User: The target is a helix-turn-helix transcriptional regulator from Enterobacterales.

Target sequence: MDKKYKIIRAREVMNLIGFRARSSFDYFYKDPENHFPAPVNITKSRYGWVSSEVDAWLAERLEARGRNNPGKDA

Starting nanobody, numbered sequentially: QVQLVESGGGLVQAGDSLTLSCAASGRTSIIRALGWFRQHPGKEREFVASIIVFSGNTYYADSVKGRFTISRDDVKNMVYLQMNSLKPEDTAVYYCAAIGRAYGGDEPYLEFYWGQGTQVTVSS

The predicted pose of the binder on its target:
């Protein structure tokens, strides 16, 4: 399948990683402790995220959780 | 919310191939990535491979690159680990894992799910 590089906006990122409230997502991605990819400006006031960077972050999150918390997460 | 069930483990000889399967059921639409981990006797679990639902991109531990291939069947909600050129050091319990978005919650976190594991034993 085509793995094209694209810019995705906050709503799509939120759906991809599981946030429901925009304010919670805004706090999350701006907190340097989460190491979330920085947004990319489309214009001075519009921004999004590189989809491949979000993918890589999620892959790293899975790897880290599997080592440190292999049991129950509910 | 999500159940993961592995199958396909067994006893094989060095150099053999084996395919592990992981069936996902329940609220599978929340799944955002799936992967395989393994646990050697007396050791901590280690990452083997992962696949991202959104992109189909795959990631591998260095120790299995070129020998193992992860793949996914979206229609069947199945994830596979094709293991070629098996070595005695691949002997481990293999676990399917998934990470996905929290259902029903407002908390900024991802949920993580394990399977029960399937034993792979590679004899020399």
């Amino acid at each position: 399948m085509d793995k094209k590089y694209k810019i995705i906006r906050a709503r799509e990122v939120m759906n991809l990683i599981g946030f429901r409230a925009r304010s919670s997502f805004d706090y999350f991605y701006k907190d340097p402790e989460n190491h979330f990819p920085a947004p990319v400006n489309i214009t001075k006031s519009r921004y999004g995220w590189v989809s491949s960077e979000v993918d890589a972050w999620l892959a790293e999150r899975l790897e880290a959780r599997g080592r440190n918390n292999p049991g129950k997460d509910a | 919310q999500v159940q993961l069930v592995e199958s396909g483990g067994g006893l094989v000889q060095a150099g053999d191939s084996l395919t592990l399967s992981c069936a996902a059921s329940g609220r599978t639409s929340i799944i955002r990535a799936l992967g395989w981990f393994r646990q050697h006797p007396g050791k901590e679990r280690e990452f083997v491979a992962s696949i991202i639902v959104f992109s189909g991109n795959t990631y591998y531990a260095d120790s299995v690159k070129g020998r193992f291939t992860i793949s996914r069947d979206d229609v069947k909600n199945m994830v596979y680990l094709q293991m070629n050129s098996l070595k005695p050091e691949d002997t481990a319990v293999y676990y399917c894992a998934a990470i996905g978005r929290a259902y029903g919650g407002d908390e900024p976190y991802l949920e993580f799910y394990w399977g029960q594991g399937t034993q792979v034993t590679v004899s020399s």

Model: All structures and outcomes here are computed predictions, untested by experiment.

User: What does Leu34Asn + Leu110Val do to the nanobody?

Model: It is predicted to diminish binding, so the starting design remains the baseline. Originally, Leu34 in CDR1 grazes the target's Leu62, and Leu110 in CDR3 packs against the target's Trp57. The shorter valine might fall short of that ring, but the mutant has no reliable pose in which to check.

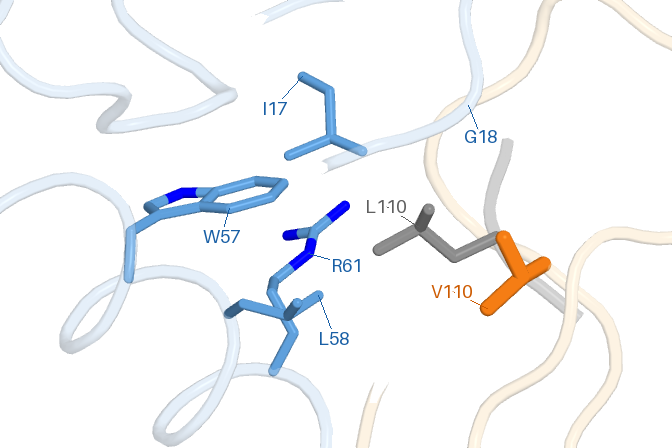
Leu110Val near the target's Trp57, Leu58 and Arg61, with the old side chain gray, the new one orange and target residues blue. The close-ups each come from a single predicted structure, whose polar contacts are dashed; a bond that most other predictions lack is treated as absent in the text.

User: How about Gly35Ser + Ile52Lys?

Model: Predicted binding is weaker, and the baseline stands. Gly35 in CDR1 hardly touches the target's Leu62, while Ile52 in CDR2 rests on the target's Asp55 and Ala59. Lysine could in principle pair with that aspartate, but it gives up a compact hydrophobic shape. No trustworthy pose emerges to show which mutation matters.

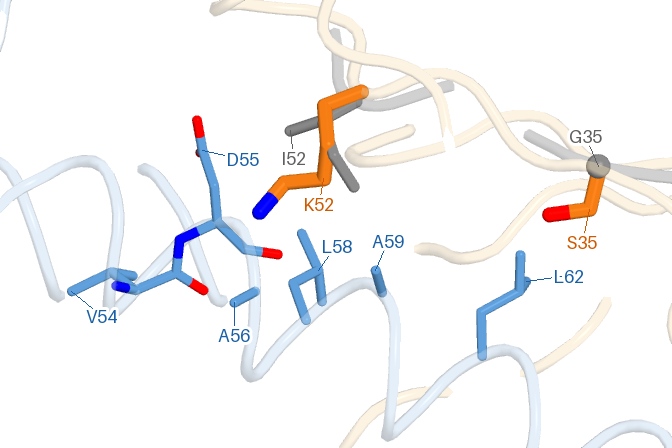
Gly35Ser + Ile52Lys laid onto the baseline pose, near the target's Asp55, Ala59 and Leu62.

User: And Leu34Lys + Tyr59Ile?

Model: This mutant is predicted to bind worse and is set aside. The nanobody's Tyr59, in CDR2, lies against the target's Ala59, and isoleucine may cover that spot less well than a flat ring. Lysine also puts a charge at position 34, on the fringe of the contact. The mutant's placement is too uncertain to test either idea.

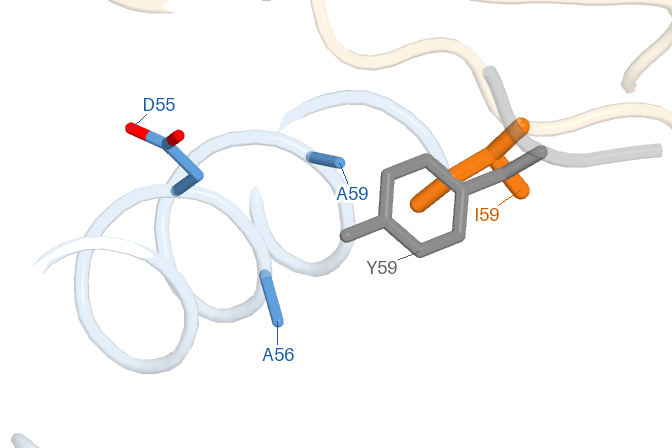
Tyr59Ile beside the target's Asp55, Ala56 and Ala59.

User: What happens with Asn57Lys + Gly104Leu?

Model: Computed binding goes down, so neither mutation is kept. In the baseline, Asn57 in CDR2 brushes the target's Asp55, and the backbone of Gly104 in CDR3 hydrogen-bonds to the target's Arg20. Leucine allows fewer backbone shapes than glycine and might disturb that bond, though the mutant's contacts are unresolved.

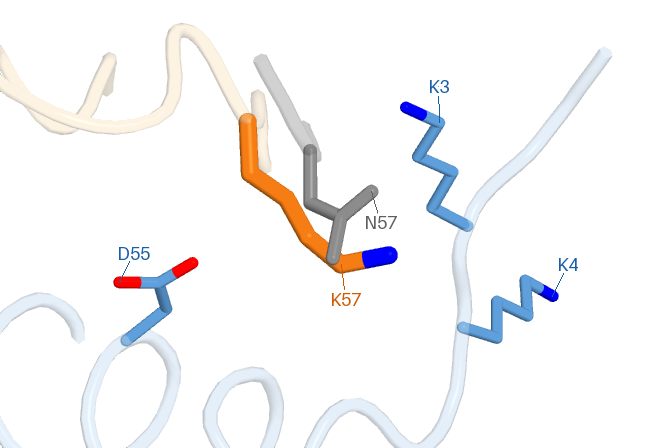
Asn57Lys near the target's Lys3, Lys4 and Asp55.

User: What about Asn57Asp + Phe112Tyr?

Model: The modelled interaction gets weaker, leaving the baseline unchanged. Aspartate brings a negative charge near the target's Asp55. Tyrosine adds a hydroxyl to a CDR3 ring that packs on the target's Leu62, Arg65 and Gly66. Either could be unwelcome, but without a dependable pose this is conjecture.

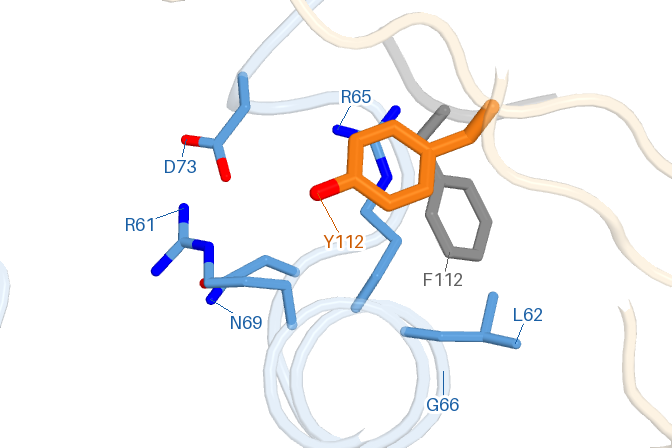
Phe112Tyr near the target's Leu62, Arg65 and Gly66.

User: How does Leu34Ser + Gly56His fare?

Model: It is predicted to boost binding and becomes the baseline. Ser34 only grazes the target's Leu62, as leucine did, and CDR2 position 56 has no lasting contact either way. The differences appear in CDR3: Arg101 gains a hydrogen bond to the target's Ile17 backbone, Tyr103 bonds to the backbone of the target's Gly18 and Arg20, and Leu110 leaves the target's Trp57. The benefit therefore seems indirect, perhaps through loop positioning.

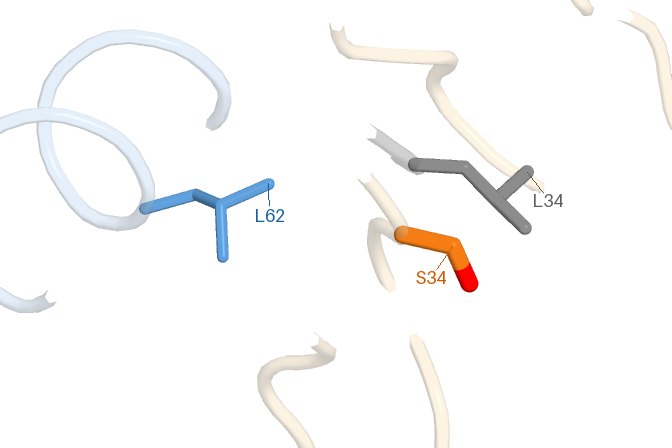
Leu34Ser beside the target's Leu62.

User: What does Ala33Val + Pro108Gly do?

Model: Predicted binding is stronger, and both mutations carry forward. In CDR1, Ala33 packs on the target's Leu58, whereas valine reaches Leu62 too, plausibly filling that hydrophobic patch better. In CDR3, Gly108 trades proline's packing on the target's Phe19 for a backbone hydrogen bond with the target's Gly18. The pose also shifts: the nanobody's Arg32 moves from the target's Ile17 and Gly18 onto Leu16, and its Arg101 bonds to the target's Asn15 backbone. Neither mutation can take sole credit.

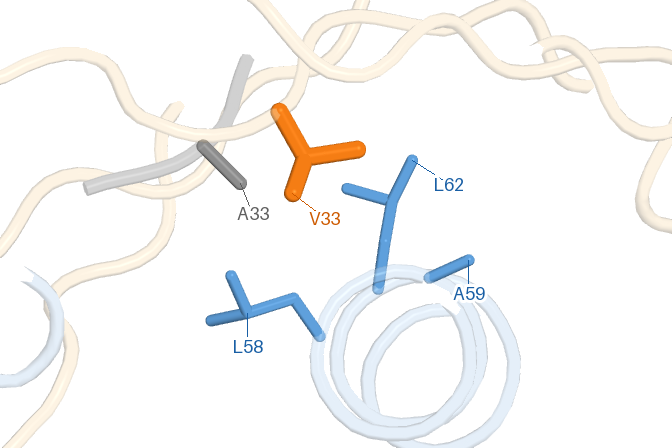
Ala33Val near the target's Leu58, Ala59 and Leu62.

User: And Ile52Met + Ala98Val?

Model: Computed binding goes down sharply, so the baseline stays. Met52 packs on the target's Asp55 and Ala59 just as isoleucine does, while Val98 in CDR3 loses alanine's faint touch on the target's Leu62. The nanobody's Val33 also loses Leu62, and its Arg101 leaves the target's Ile17. Altered side-chain shapes may unsettle the neighbors, though these modest changes hardly explain so large a drop.

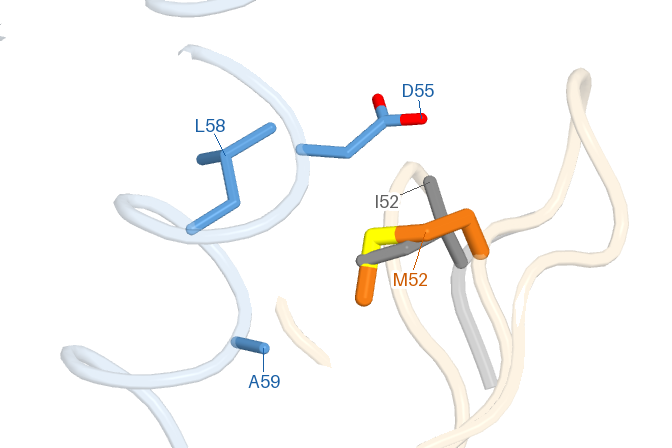
Ile52Met near the target's Asp55, Leu58 and Ala59.

User: What about His56Met + Phe112Trp?

Model: This mutant is predicted to bind far worse and is dropped. The nanobody's His56 has no steady partner, but its Phe112 sits on the target's Leu62 and Arg65. Tryptophan may be too bulky there. Still, the mutant cannot be placed reliably, and an indirect role for histidine remains possible.

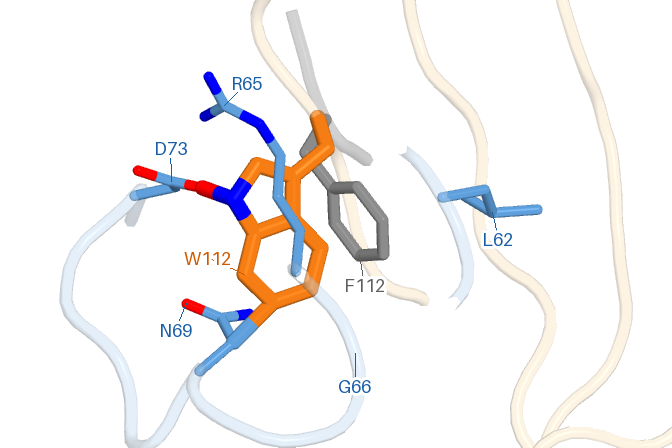
Phe112Trp near the target's Leu62, Arg65 and Gly66.

User: How does Arg101Lys + Ala102Ile turn out?

Model: The modelled interaction gets much weaker, and the baseline holds. The nanobody's Arg101 bonds to the target's Asn15 backbone and packs on Leu16 and Ile17. Lysine still bonds to Asn15 but packs on the target's Gly18 instead. Ile102 loses alanine's light contact with the target's Ile17 and Gly18, and neighboring Tyr103 leaves the target's Phe19. Preserving the charge apparently isn't enough to keep this stretch of CDR3 seated.

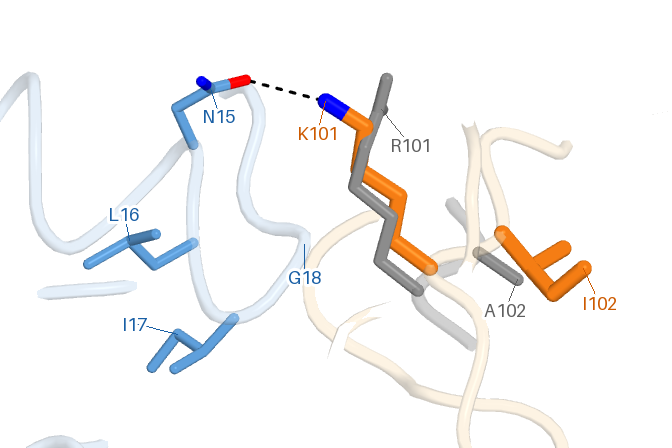
Arg101Lys + Ala102Ile near the target's Asn15, Leu16, Ile17 and Gly18.

User: What happens with Ala98Pro + Gly108Val?

Model: Predicted binding is far weaker, so both are discarded. The nanobody's Ala98 only skims the target's Leu62, but proline removes a backbone hydrogen-bond donor at the base of CDR3. Valine adds a branched side chain where Gly108 bonds to the target's Gly18. Either might distort the loop, and no credible pose tells them apart.

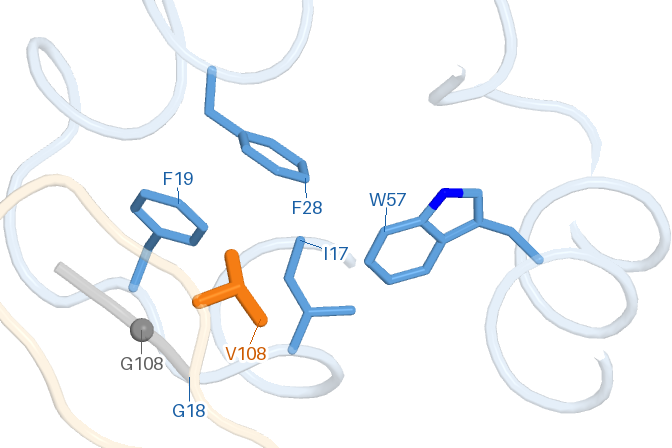
Gly108Val near the target's Gly18, Phe19 and Phe28.

User: And Phe54Val + Arg101Tyr?

Model: Computed binding goes down steeply, and the baseline is retained. Phe54 in CDR2 and Arg101 in CDR3 both pack on the target's Leu16, and the arginine also bonds to the target's Asn15 backbone. A smaller side chain at one position and a rigid ring at the other could loosen that shared hold, although the mutant's binding arrangement is unclear.

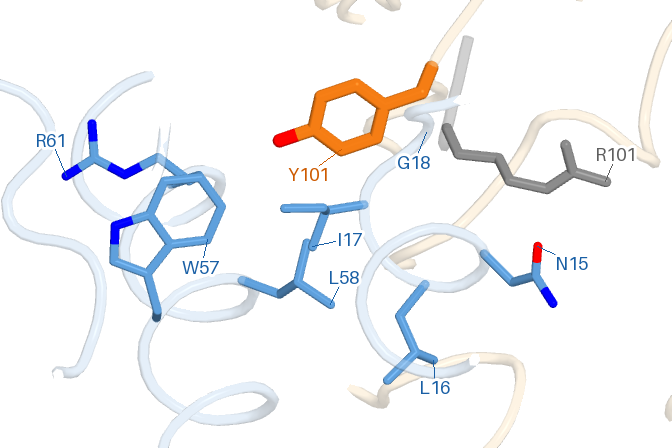
Arg101Tyr near the target's Asn15, Leu16, Ile17 and Gly18.

User: What does Tyr103Phe + Gly105Trp do?

Model: It is predicted to diminish binding and isn't adopted. In CDR3, Tyr103 lies along the target's Gly18, Phe19 and Arg20, whereas phenylalanine finds no stable contact. Trp105 packs on the target's Arg20 in place of glycine's backbone hydrogen bond. The nanobody's Arg101 and Asp106 lose packing too, suggesting that the added bulk doesn't repay the disturbance to the loop.

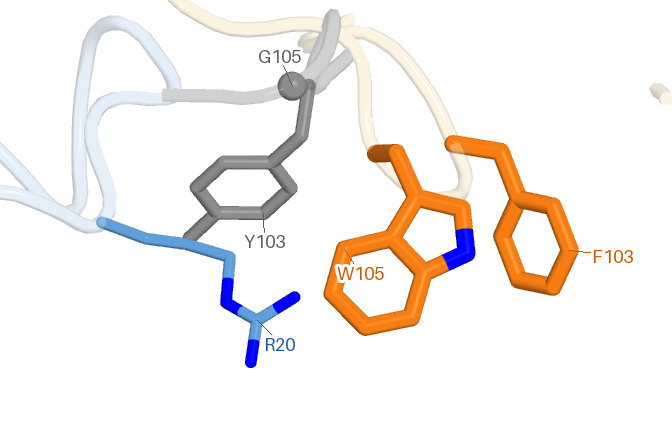
Tyr103Phe + Gly105Trp near the target's Arg20, with the baseline nanobody laid onto the new pose.

User: How about Ile99Leu + Gly108Pro?

Model: Predicted binding is about the same, so the baseline stays. In CDR3, Leu99 keeps the target's Leu62 and swaps Leu58 for Arg61. Pro108 gives up the bond to the target's Gly18 but packs on Phe19 and Phe28. The nanobody's Arg101, Leu110 and Trp114 gain hydrogen bonds to the target's Asn15, Arg65 and Asn69, respectively, while its Arg101 and Asp106 lose packing. Gains and losses seem to cancel.

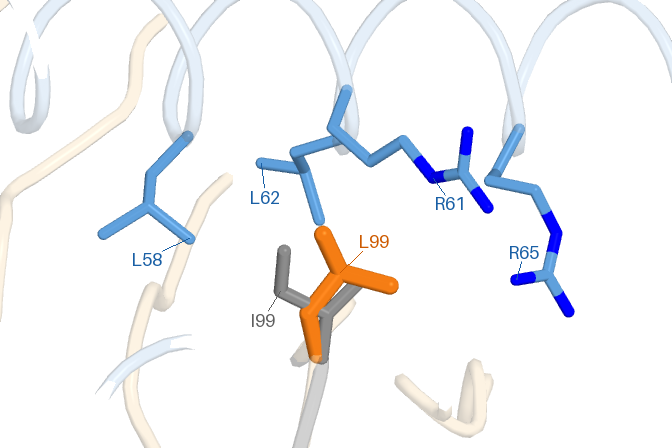
Ile99Leu near the target's Leu58, Arg61, Leu62 and Arg65.

User: What about Val33Ile + Glu107Gln?

Model: This mutant is predicted to bind much worse and goes no further. Ile33 keeps the target's Leu62 but moves from Leu58 to Ala59, which the nanobody's Ile52 loses, hinting at crowding. In CDR3, Glu107 packs on the target's Phe19, while glutamine scarcely reaches it. Removing a negative charge near the target's Arg20 may also cost something.

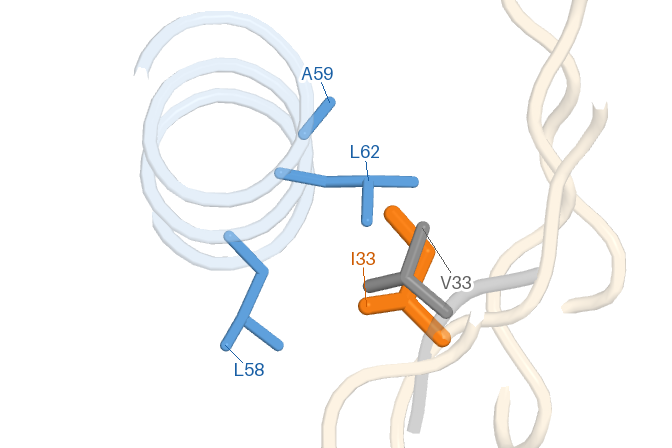
Val33Ile near the target's Leu58, Ala59 and Leu62.

User: And Ile52Asn + Phe112Leu?

Model: The modelled interaction gets far weaker, with no change of baseline. Asparagine makes the nanobody's contact with the target's Asp55 and Ala59 polar, and leucine removes the ring lying on the target's Leu62 and Arg65. Thinning hydrophobic packing at both ends of this helix is a plausible cause, but no firm pose confirms it.

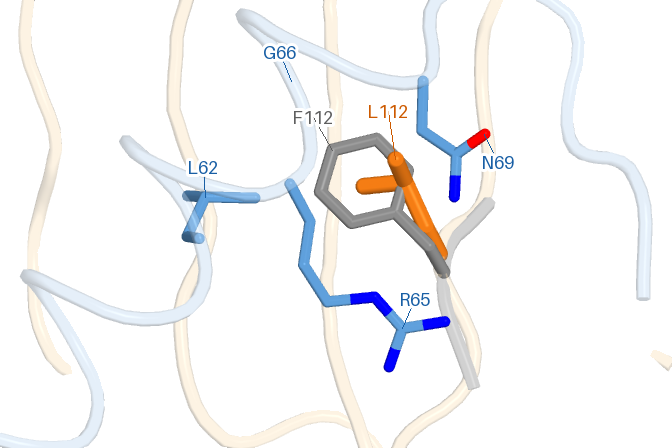
Phe112Leu near the target's Leu62, Arg65 and Gly66.

User: How does Ile99Leu + Glu107Asp fare?

Model: Computed binding goes up, making this the baseline. Leu99 again packs on the target's Arg61 and Leu62. Where Glu107 only packs on the target's Phe19, the shorter Asp107 also contacts Arg20 and Ser24, hydrogen-bonds to the Arg20 and Ala21 backbone, and forms a salt bridge with Arg20. The nanobody's Arg101 and Leu110 bond to the target's Asn15 and Arg65, though its Arg101 and Tyr103 lose some packing. Since Ile99Leu brings no net gain alongside Gly108Pro, aspartate is the likelier contributor, but it is never tested alone.

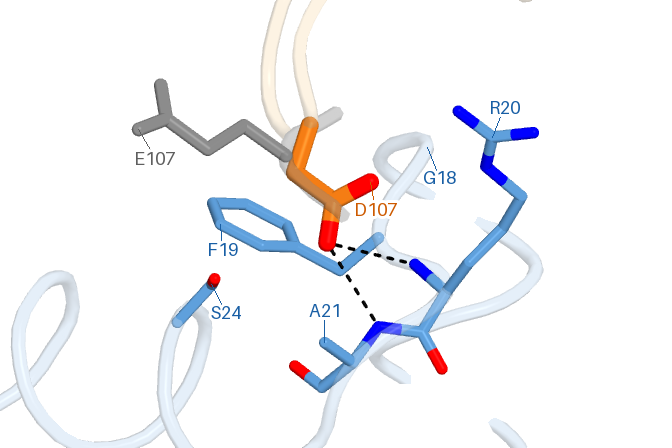
Glu107Asp near the target's Phe19, Arg20, Ala21 and Ser24.

User: What happens with Arg32Leu + Ala98Gly?

Model: Predicted binding is weaker, so the baseline stands. Arg32 in CDR1 hydrogen-bonds to the target's Asn15 and to the Asn15 and Leu16 backbone. Leucine packs on the target's Leu16 and Ile17 but cannot supply those bonds. Gly98, like alanine, just skims the target's Leu62. The nanobody's Arg101 also loses the target's Asn15, and its Leu110 the target's Ile17. The missing polar contacts probably matter most.

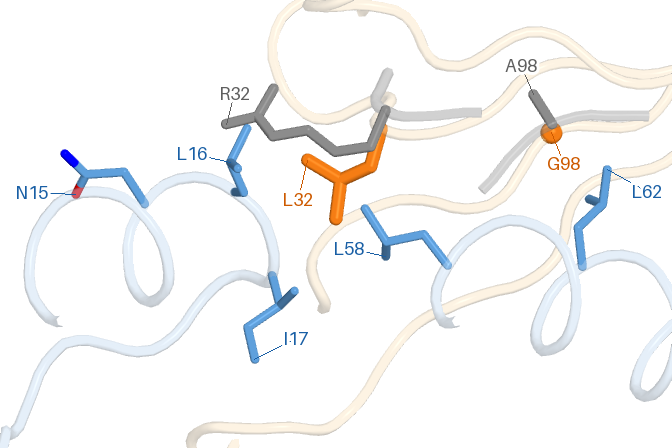
Arg32Leu + Ala98Gly near the target's Asn15, Leu16, Ile17 and Leu62.

User: Which design comes out best, and what does this target want?

Model: The best carries Ala33Val + Leu34Ser + Gly56His + Ile99Leu + Glu107Asp + Pro108Gly. It is predicted to bind far better than the start, with moderate confidence in its interface.

Final sequence: QVQLVESGGGLVQAGDSLTLSCAASGRTSIIRVSGWFRQHPGKEREFVASIIVFSHNTYYADSVKGRFTISRDDVKNMVYLQMNSLKPEDTAVYYCAALGRAYGGDDGYLEFYWGQGTQVTVSS

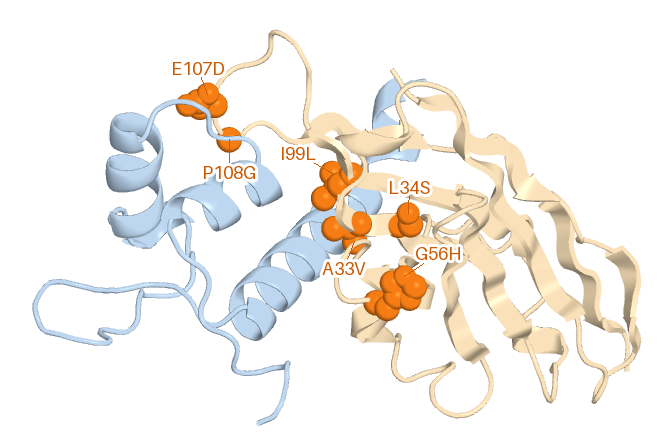
The whole final complex, with the target pale blue, the nanobody pale orange and side chains that differ from the start as orange spheres.

Along the target's helix from Asp55 to Pro70, the predictions favor closely fitted hydrophobic side chains. The nanobody's Val33, Leu99, Phe112 and framework Phe37 gather around the target's Leu62. Its Ile52 and Tyr59 cover the target's Ala59, and its framework Phe47 and Trp114 extend the contact. Its Ser55 and Asn57 supply hydrogen bonds to the target's Asp55.

From the target's Asn15 to Ala21, they favor mainly polar partners: arginines at nanobody positions 32 and 101 for Asn15, a short acid at 107 for Arg20 and the nearby backbone, and glycine at 108 to bond with Gly18, though proline appears tolerable there. Ser34 and His56 are worth keeping together despite contributing little direct contact.

Because mutations come in pairs, the cautions are tentative. The predictions disfavor replacing the nanobody's Arg32, Ile52, Ala98, Arg101 or Phe112, even with similar residues, charging position 57, enlarging Val33, or putting bulky side chains on CDR3 glycines 104 and 105.